Researcher: A glutamine on one of the target's helices lies at the heart of this site, within reach of both CDR1 and CDR3 of our nanobody. The target is a peptidoglycan-binding domain-containing protein from Actinomycetes, and each chain is numbered sequentially, with no antibody scheme.

The target sequence is: MAVSVAMLGSGLLGVATATPASAATPTCDWVGSYAGAWVPMHRGTSTVNCNMVQGTNSPAVQKLQYSMNLCYGENLSLDGDFGPATKAALIRTQRKAGTPADGQYGPNTRTAMYHQAINGGCTRVP

The starting nanobody is: DVQLVESGGGLVQPGGSLRLSCAASESIGSLYMMAWYRQGPGEQRELVAVILTGGSTYYADSVKGRFTISRDNAKNMVYLLMSNLRPEDTAVYYCNRLDGPPWGQGTQVTVSS

This is the structural model for those sequences.
Amino acid sequence: MAVSVAMLGSGLLGVATATPASAATPTCDWVGSYAGAWVPMHRGTSTVNCNMVQGTNSPAVQKLQYSMNLCYGENLSLDGDFGPATKAALIRTQRKAGTPADGQYGPNTRTAMYHQAINGGCTRVP
Amino acid sequence: DVQLVESGGGLVQPGGSLRLSCAASESIGSLYMMAWYRQGPGEQRELVAVILTGGSTYYADSVKGRFTISRDNAKNMVYLLMSNLRPEDTAVYYCNRLDGPPWGQGTQVTVSS
């Protein structure tokens, strides 16, 4: 299924306006409220369609760590540093969430896993 | 359990400055990230500034260059220095460790001519 997010002026239900969707998915480096949860996002565009991989350090990584601790019983340091322990925890999280367990956070993992709900607890987001 | 208490808010004219303080009930040490969030009238709470355990700072684009987060681990304090304030900065400001609830009462900042 092609993920052409409708960008400006032409909405598909549940799909944002099409932007240059062929561009590389940006790095998640921020955190925002999205569909009732605190979710990693790309600061410059405020998109939740972003990636994190081992070797990154940011508030977005810290939020991923916290969500895995809270929602999946992990015990990560909340240091915002995507190291080997964070990758291993993400792989376990991905298996539990039923998405490919490659140890990389991206849009497929976002929609599959639970995130910290803004009002407490855990919830999934689109 | 660490309790965080926000203070330093007030009414200020556009272009003004305020310094918010966040007092922790116990040592926050260098192991915790600390952050400021804000919630404007009828809005969702949003992340404004972060200071990581290593001292690196990050800001929302809307406040970058105007706000400065800092911490004093010896005093268990986190600060947000806000300069060149705008009406859209009007909000209740909250200090937190990026782990969500419980939230403190926050401190109200109102930027109004």

Modeller: That glutamine is the target's Q62. Every structure and outcome here comes from prediction, and none is measured. Each design is compared with the reference, the best one so far.

Researcher: In CDR3, P101 rests against target N119. What does P101Y do?

Modeller: The calculation has no preference. Tyrosine keeps that contact and hydrogen-bonds to the N119 backbone, apparently to little benefit.

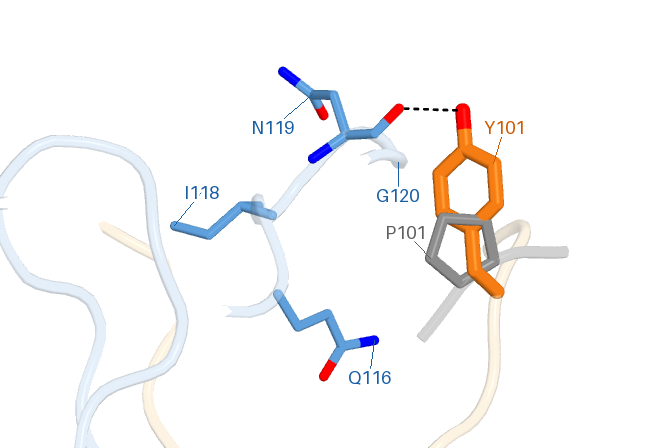
P101Y near target I118 and N119, with the old side chain gray, the new one orange and target residues blue. Throughout, dashed lines are the polar contacts of just the one model drawn; some don't hold up in repeat predictions, and the text doesn't count them.

Researcher: What about Y32K with D99E? Y32 in CDR1 has no steady partner, while D99 in CDR3 lies against target Y66 and makes backbone hydrogen bonds to Y66 and Q116.

Modeller: The pair is favored by the calculation and becomes the reference. K32 hydrogen-bonds to target S77, and E99 keeps the old contacts except the bond to Y66. The lysine's new partner may explain the gain, but this design cannot separate the substitutions.

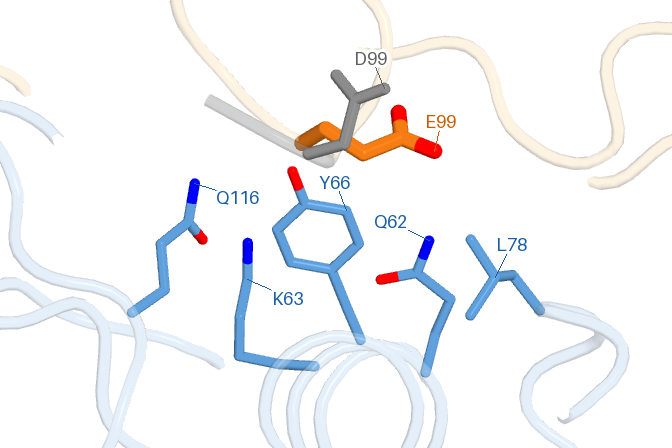
D99E with target Q62, Y66 and Q116.

Researcher: E99 now has the Y66 packing and the Q116 backbone bond. Does E99S matter?

Modeller: It comes out about level. Serine preserves both, so the long acidic side chain seems dispensable in this setting.

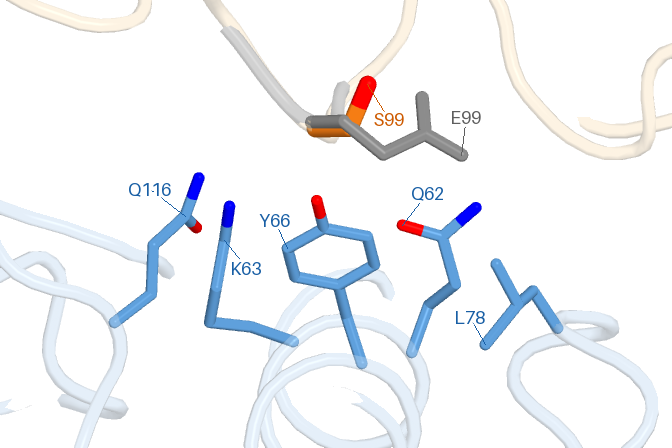
E99S beside target Y66 and Q116.

Researcher: And K32D with M33F in CDR1? K32 bonds to target S77, and M33 touches target Q62.

Modeller: The calculation disfavors them. F33 adds contact with target D79, but D32 loses the S77 bond and only grazes L78. An acid near D79 could be repelled, though either substitution might be responsible.

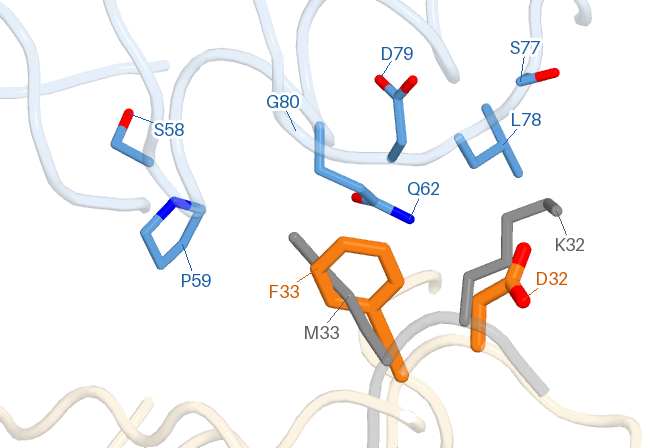
K32D and M33F among target Q62, S77, L78 and D79.

Researcher: Y59 in CDR2 makes a backbone hydrogen bond to target R43. How does Y59G fare?

Modeller: Much like the reference. The bond survives, as expected for one that needs no side chain.

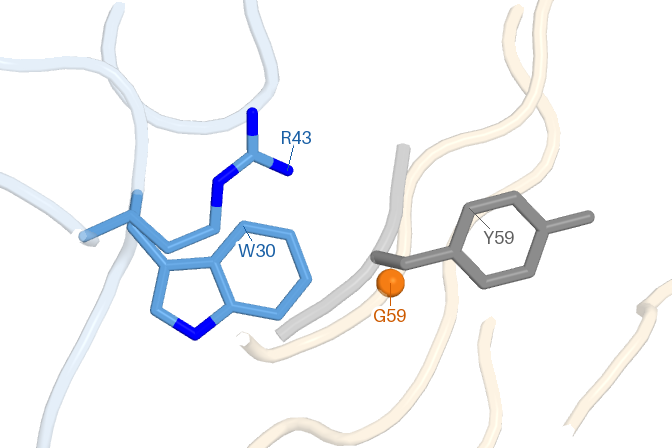
Y59G near target W30 and R43.

Researcher: In the current reference, P101 just brushes target I118. What does P101Y do here?

Modeller: It is favored and carried forward. Y101 itself has no steady target contact. Elsewhere, framework R45 settles against target W38, and E99 gains a hydrogen bond to target Q62 and a backbone bond to K63. The benefit looks indirect, perhaps a shift in how CDR3 sits once the proline is gone.

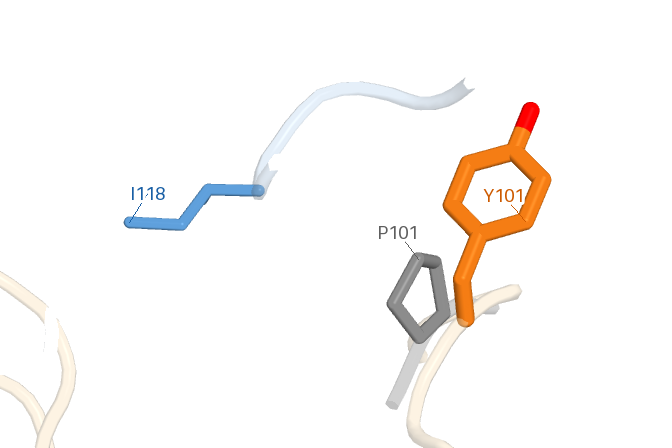
P101Y with target I118.

Researcher: Consider V50I with L98Y. V50 in CDR2 sits on target W30 and P59. L98 in CDR3 touches target P59 and Q62, with a backbone bond to K63.

Modeller: This design is disfavored. I50 keeps the same partners, while Y98 leaves P59 and spreads over target K63, Y66 and L78. E99 loses its bonds to Q62 and K63, and the binder's Y58 loses one to target N57. The ring may crowd its neighbor, but I50 could contribute too.

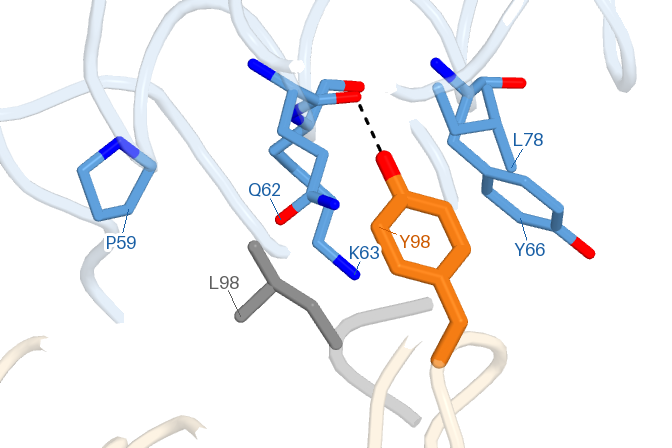
L98Y among target P59, Q62, K63, Y66 and L78.

Researcher: What if that leucine on target P59 and Q62 shrinks, as in L98S?

Modeller: The calculation disfavors it. Serine retains only the backbone bond to K63, and E99 lets go of target Q62 and L78. Leucine's nonpolar bulk probably both fills this spot and steadies the loop.

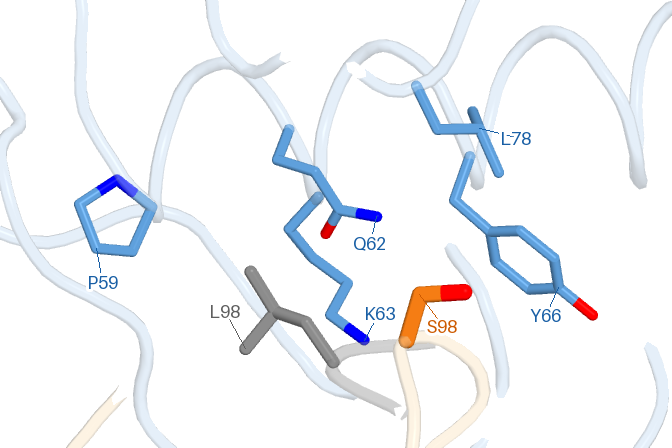
L98S with target P59, Q62 and K63.

Researcher: K32 now lies against target D79. What happens with K32F?

Modeller: It is strongly disfavored. Phenylalanine finds no steady contact. This acidic target loop likely suits a flexible, positive side chain much better than a nonpolar ring.

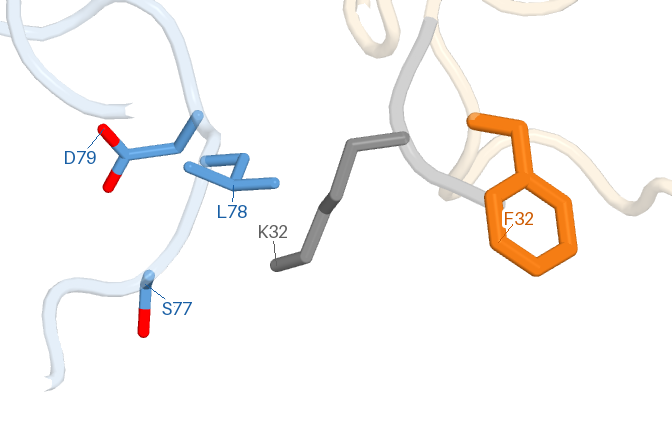
K32F near target S77, L78 and D79.

Researcher: E99 now hydrogen-bonds to target Q62, has backbone bonds to K63 and Q116, and touches Y66 and L78. How does E99S compare against this reference?

Modeller: Here it is disfavored. Serine holds only Y66 and Q116, and the binder's R45 loses its contacts with target S33 and W38. The glutamate has more partners than before, which probably explains why removing it now has a cost.

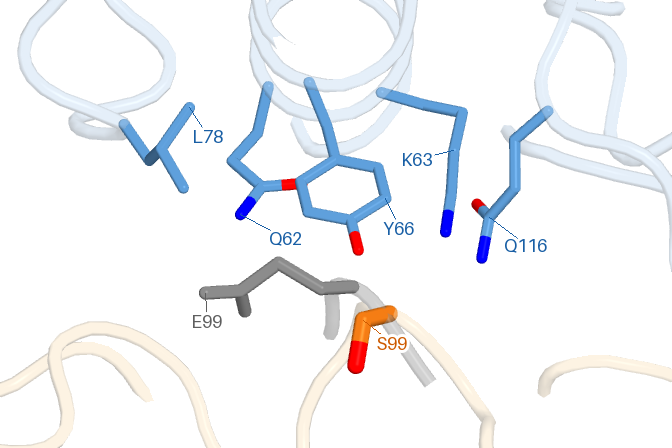
E99S among target Q62, K63, Y66, L78 and Q116.

Researcher: What about L98F, replacing the leucine on target P59 and Q62?

Modeller: That is disfavored by the calculation. Like tyrosine, phenylalanine moves off P59 toward target Y66 and L78, and E99 loses Q62 and L78. A ring here seems to compete for the space the glutamate uses.

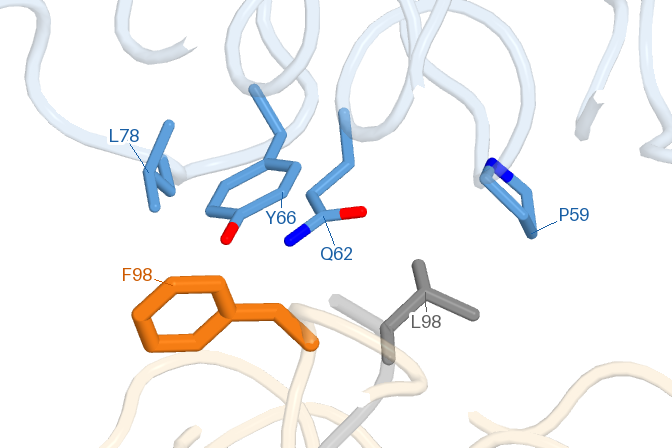
L98F with target P59, Q62, Y66 and L78.

Researcher: Y58 in CDR2 covers target W30 and P59 and hydrogen-bonds to N57. What does Y58G give?

Modeller: Roughly a tie. Glycine hardly reaches W30, though framework L47 gains a backbone bond to it. That may compensate, or the ring may add little despite its contacts.

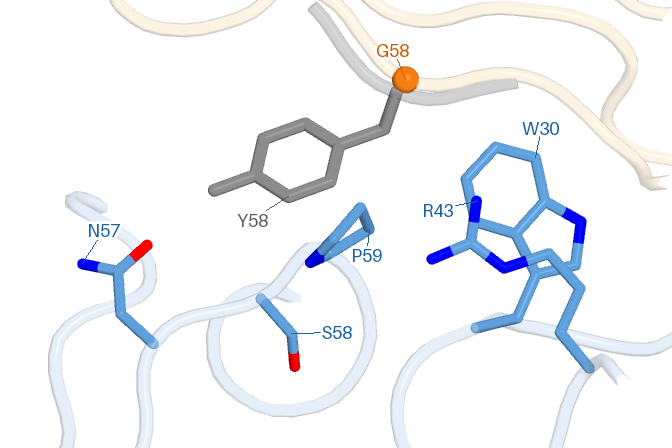
Y58G near target W30, N57 and P59.

Researcher: M33 still touches only target Q62. How does M33F do alone?

Modeller: The calculation favors it, making it the reference. F33 spans target Q62, D79 and G80, and K32 gains a hydrogen bond to the D79 backbone and a salt bridge with target D81, although Y58 loses its N57 bond. The flat ring plausibly lies against the loop and positions the lysine. That points to K32D as the earlier liability, though the background has changed.

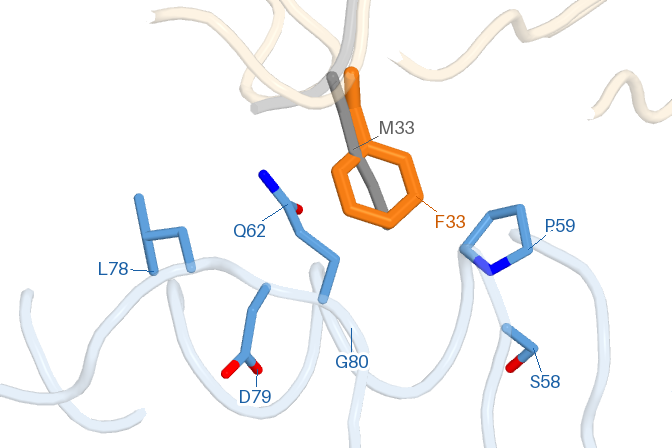
M33F with target Q62, D79 and G80.

Researcher: Take F33Y with L98I. F33 spans target Q62, D79 and G80, and L98 packs against target P59, Q62 and K63.

Modeller: They are strongly disfavored. Y33 leaves the acidic loop for P59 and Q62, and I98 packs only against Q62. K32 loses its D79 bond and D81 salt bridge, and E99 its Q62 bond. The added hydroxyl or the different branching may fit poorly, and neither is isolated.

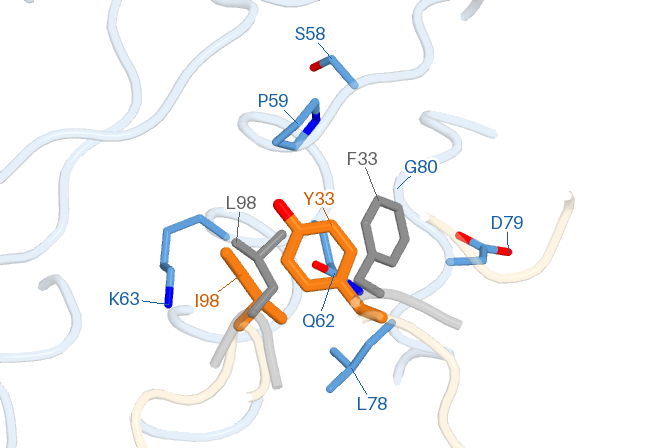
F33Y and L98I among target P59, Q62, K63, D79 and G80.

Researcher: And F33Q with V50W, replacing the ring on target Q62, D79 and G80 and the valine on target W30 and P59?

Modeller: The calculation disfavors this by a wide margin. W50 hydrogen-bonds to Q62 but gives up W30, Q33 touches only Q62, and K32 comes away from D79 and D81. Losing the acidic loop probably outweighs the new bond, whichever substitution causes it.

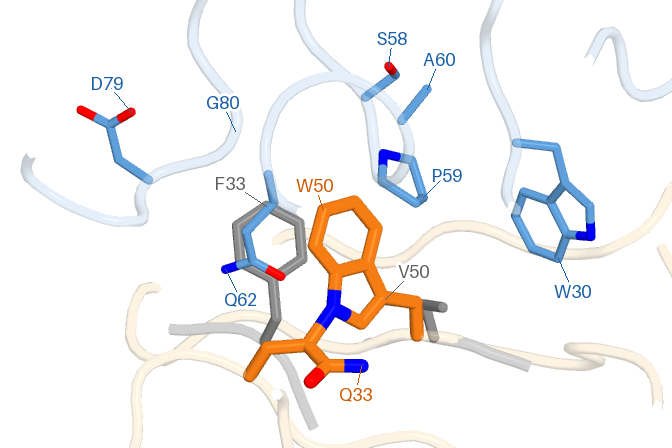
F33Q and V50W with target W30, P59, Q62 and D79.

Researcher: What about F33P with L98V? The old residues share target Q62, with F33 also on D79 and G80, and L98 on P59 and K63.

Modeller: That pair is heavily disfavored. Both new side chains pack only against Q62, and K32 again loses D79 and D81. They may be too short to fill the space, and proline could also distort CDR1.

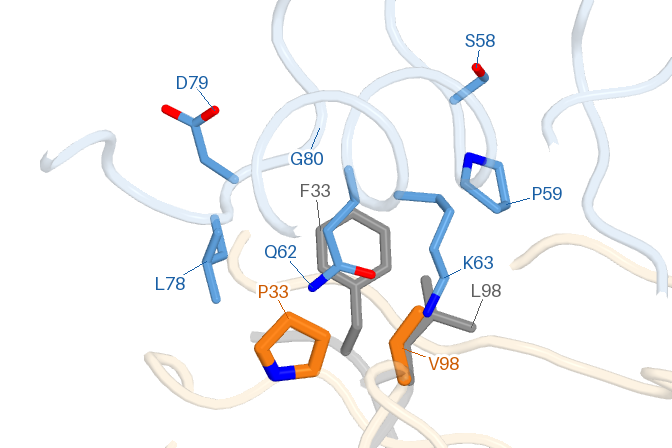
F33P and L98V near target P59, Q62, K63 and D79.

Researcher: Within CDR3, how do L98Q and G100Y fare? L98 sits on target P59, Q62 and K63, while G100 merely skims K63.

Modeller: They are strongly disfavored. Q98 touches only target Y66 and loses the K63 backbone bond, and Y100 hardly meets Y66. In CDR1, F33 slips off D79 and K32 loses its bonds. The binder appears to shift, perhaps from lost nonpolar packing or from the loss of glycine's flexibility.

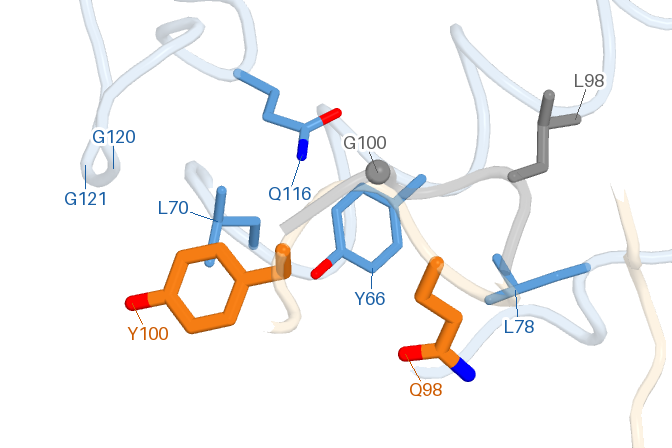
L98Q and G100Y near target Y66, L78 and Q116, with the old binder laid onto the new pose.

Researcher: Does F33I differ from the ring on target Q62, D79 and G80?

Modeller: It is disfavored. Isoleucine reaches Q62 and D79 but not G80, and K32 loses D79 and D81. Being nonpolar seems insufficient, so the ring's shape probably matters.

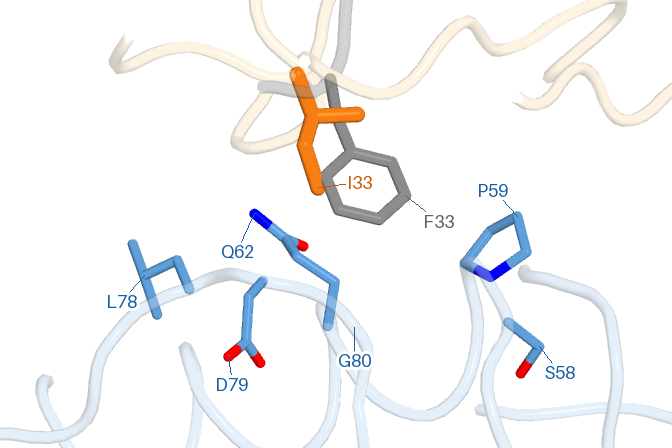
F33I with target Q62, D79 and G80.

Researcher: And Y59N, where the binder's tyrosine bonds to target R43 through the backbone?

Modeller: It is neither favored nor disfavored. As with glycine, the bond persists, suggesting that this side chain matters little.

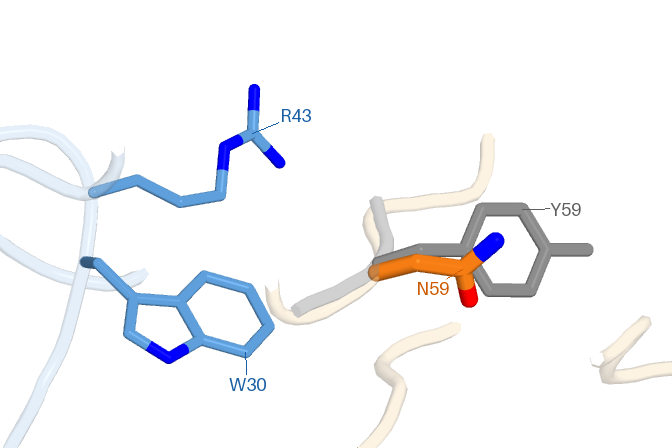
Y59N beside target W30 and R43.

Researcher: Which design is best overall?

Modeller: The one carrying Y32K, M33F, D99E and P101Y. The calculation strongly favors it over the start and models its interface with confidence.

Its sequence is: DVQLVESGGGLVQPGGSLRLSCAASESIGSLKFMAWYRQGPGEQRELVAVILTGGSTYYADSVKGRFTISRDNAKNMVYLLMSNLRPEDTAVYYCNRLEGYPWGQGTQVTVSS

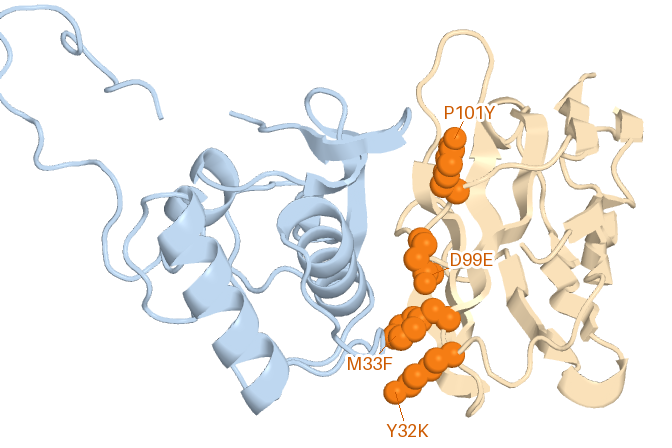
The whole final complex, with the target pale blue, the binder pale orange and side chains that differ from the start as orange spheres.

Researcher: So what does this target want from a binder?

Modeller: The predictions favor lysine at binder position 32, facing the target's acidic D79 and D81, next to phenylalanine at 33, lying across Q62, D79 and G80. In CDR3 they favor leucine at 98 against the target helix and glutamate at 99 bonding to Q62. The glutamate's advantage over serine appears once tyrosine replaces proline at 101, an apparently indirect effect.

The binder's Y37, R45, L47 and V50 cover target W38 and W30, though their individual worth is not established. Binder positions 58 and 59 tolerate the smaller residues tried. The predictions argue against a ring or probably an acid at 32, isoleucine at 33, and rings or serine at 98. Above all, they disfavor substitutions that pull K32 off the acidic loop or E99 off Q62, even when new contacts form elsewhere.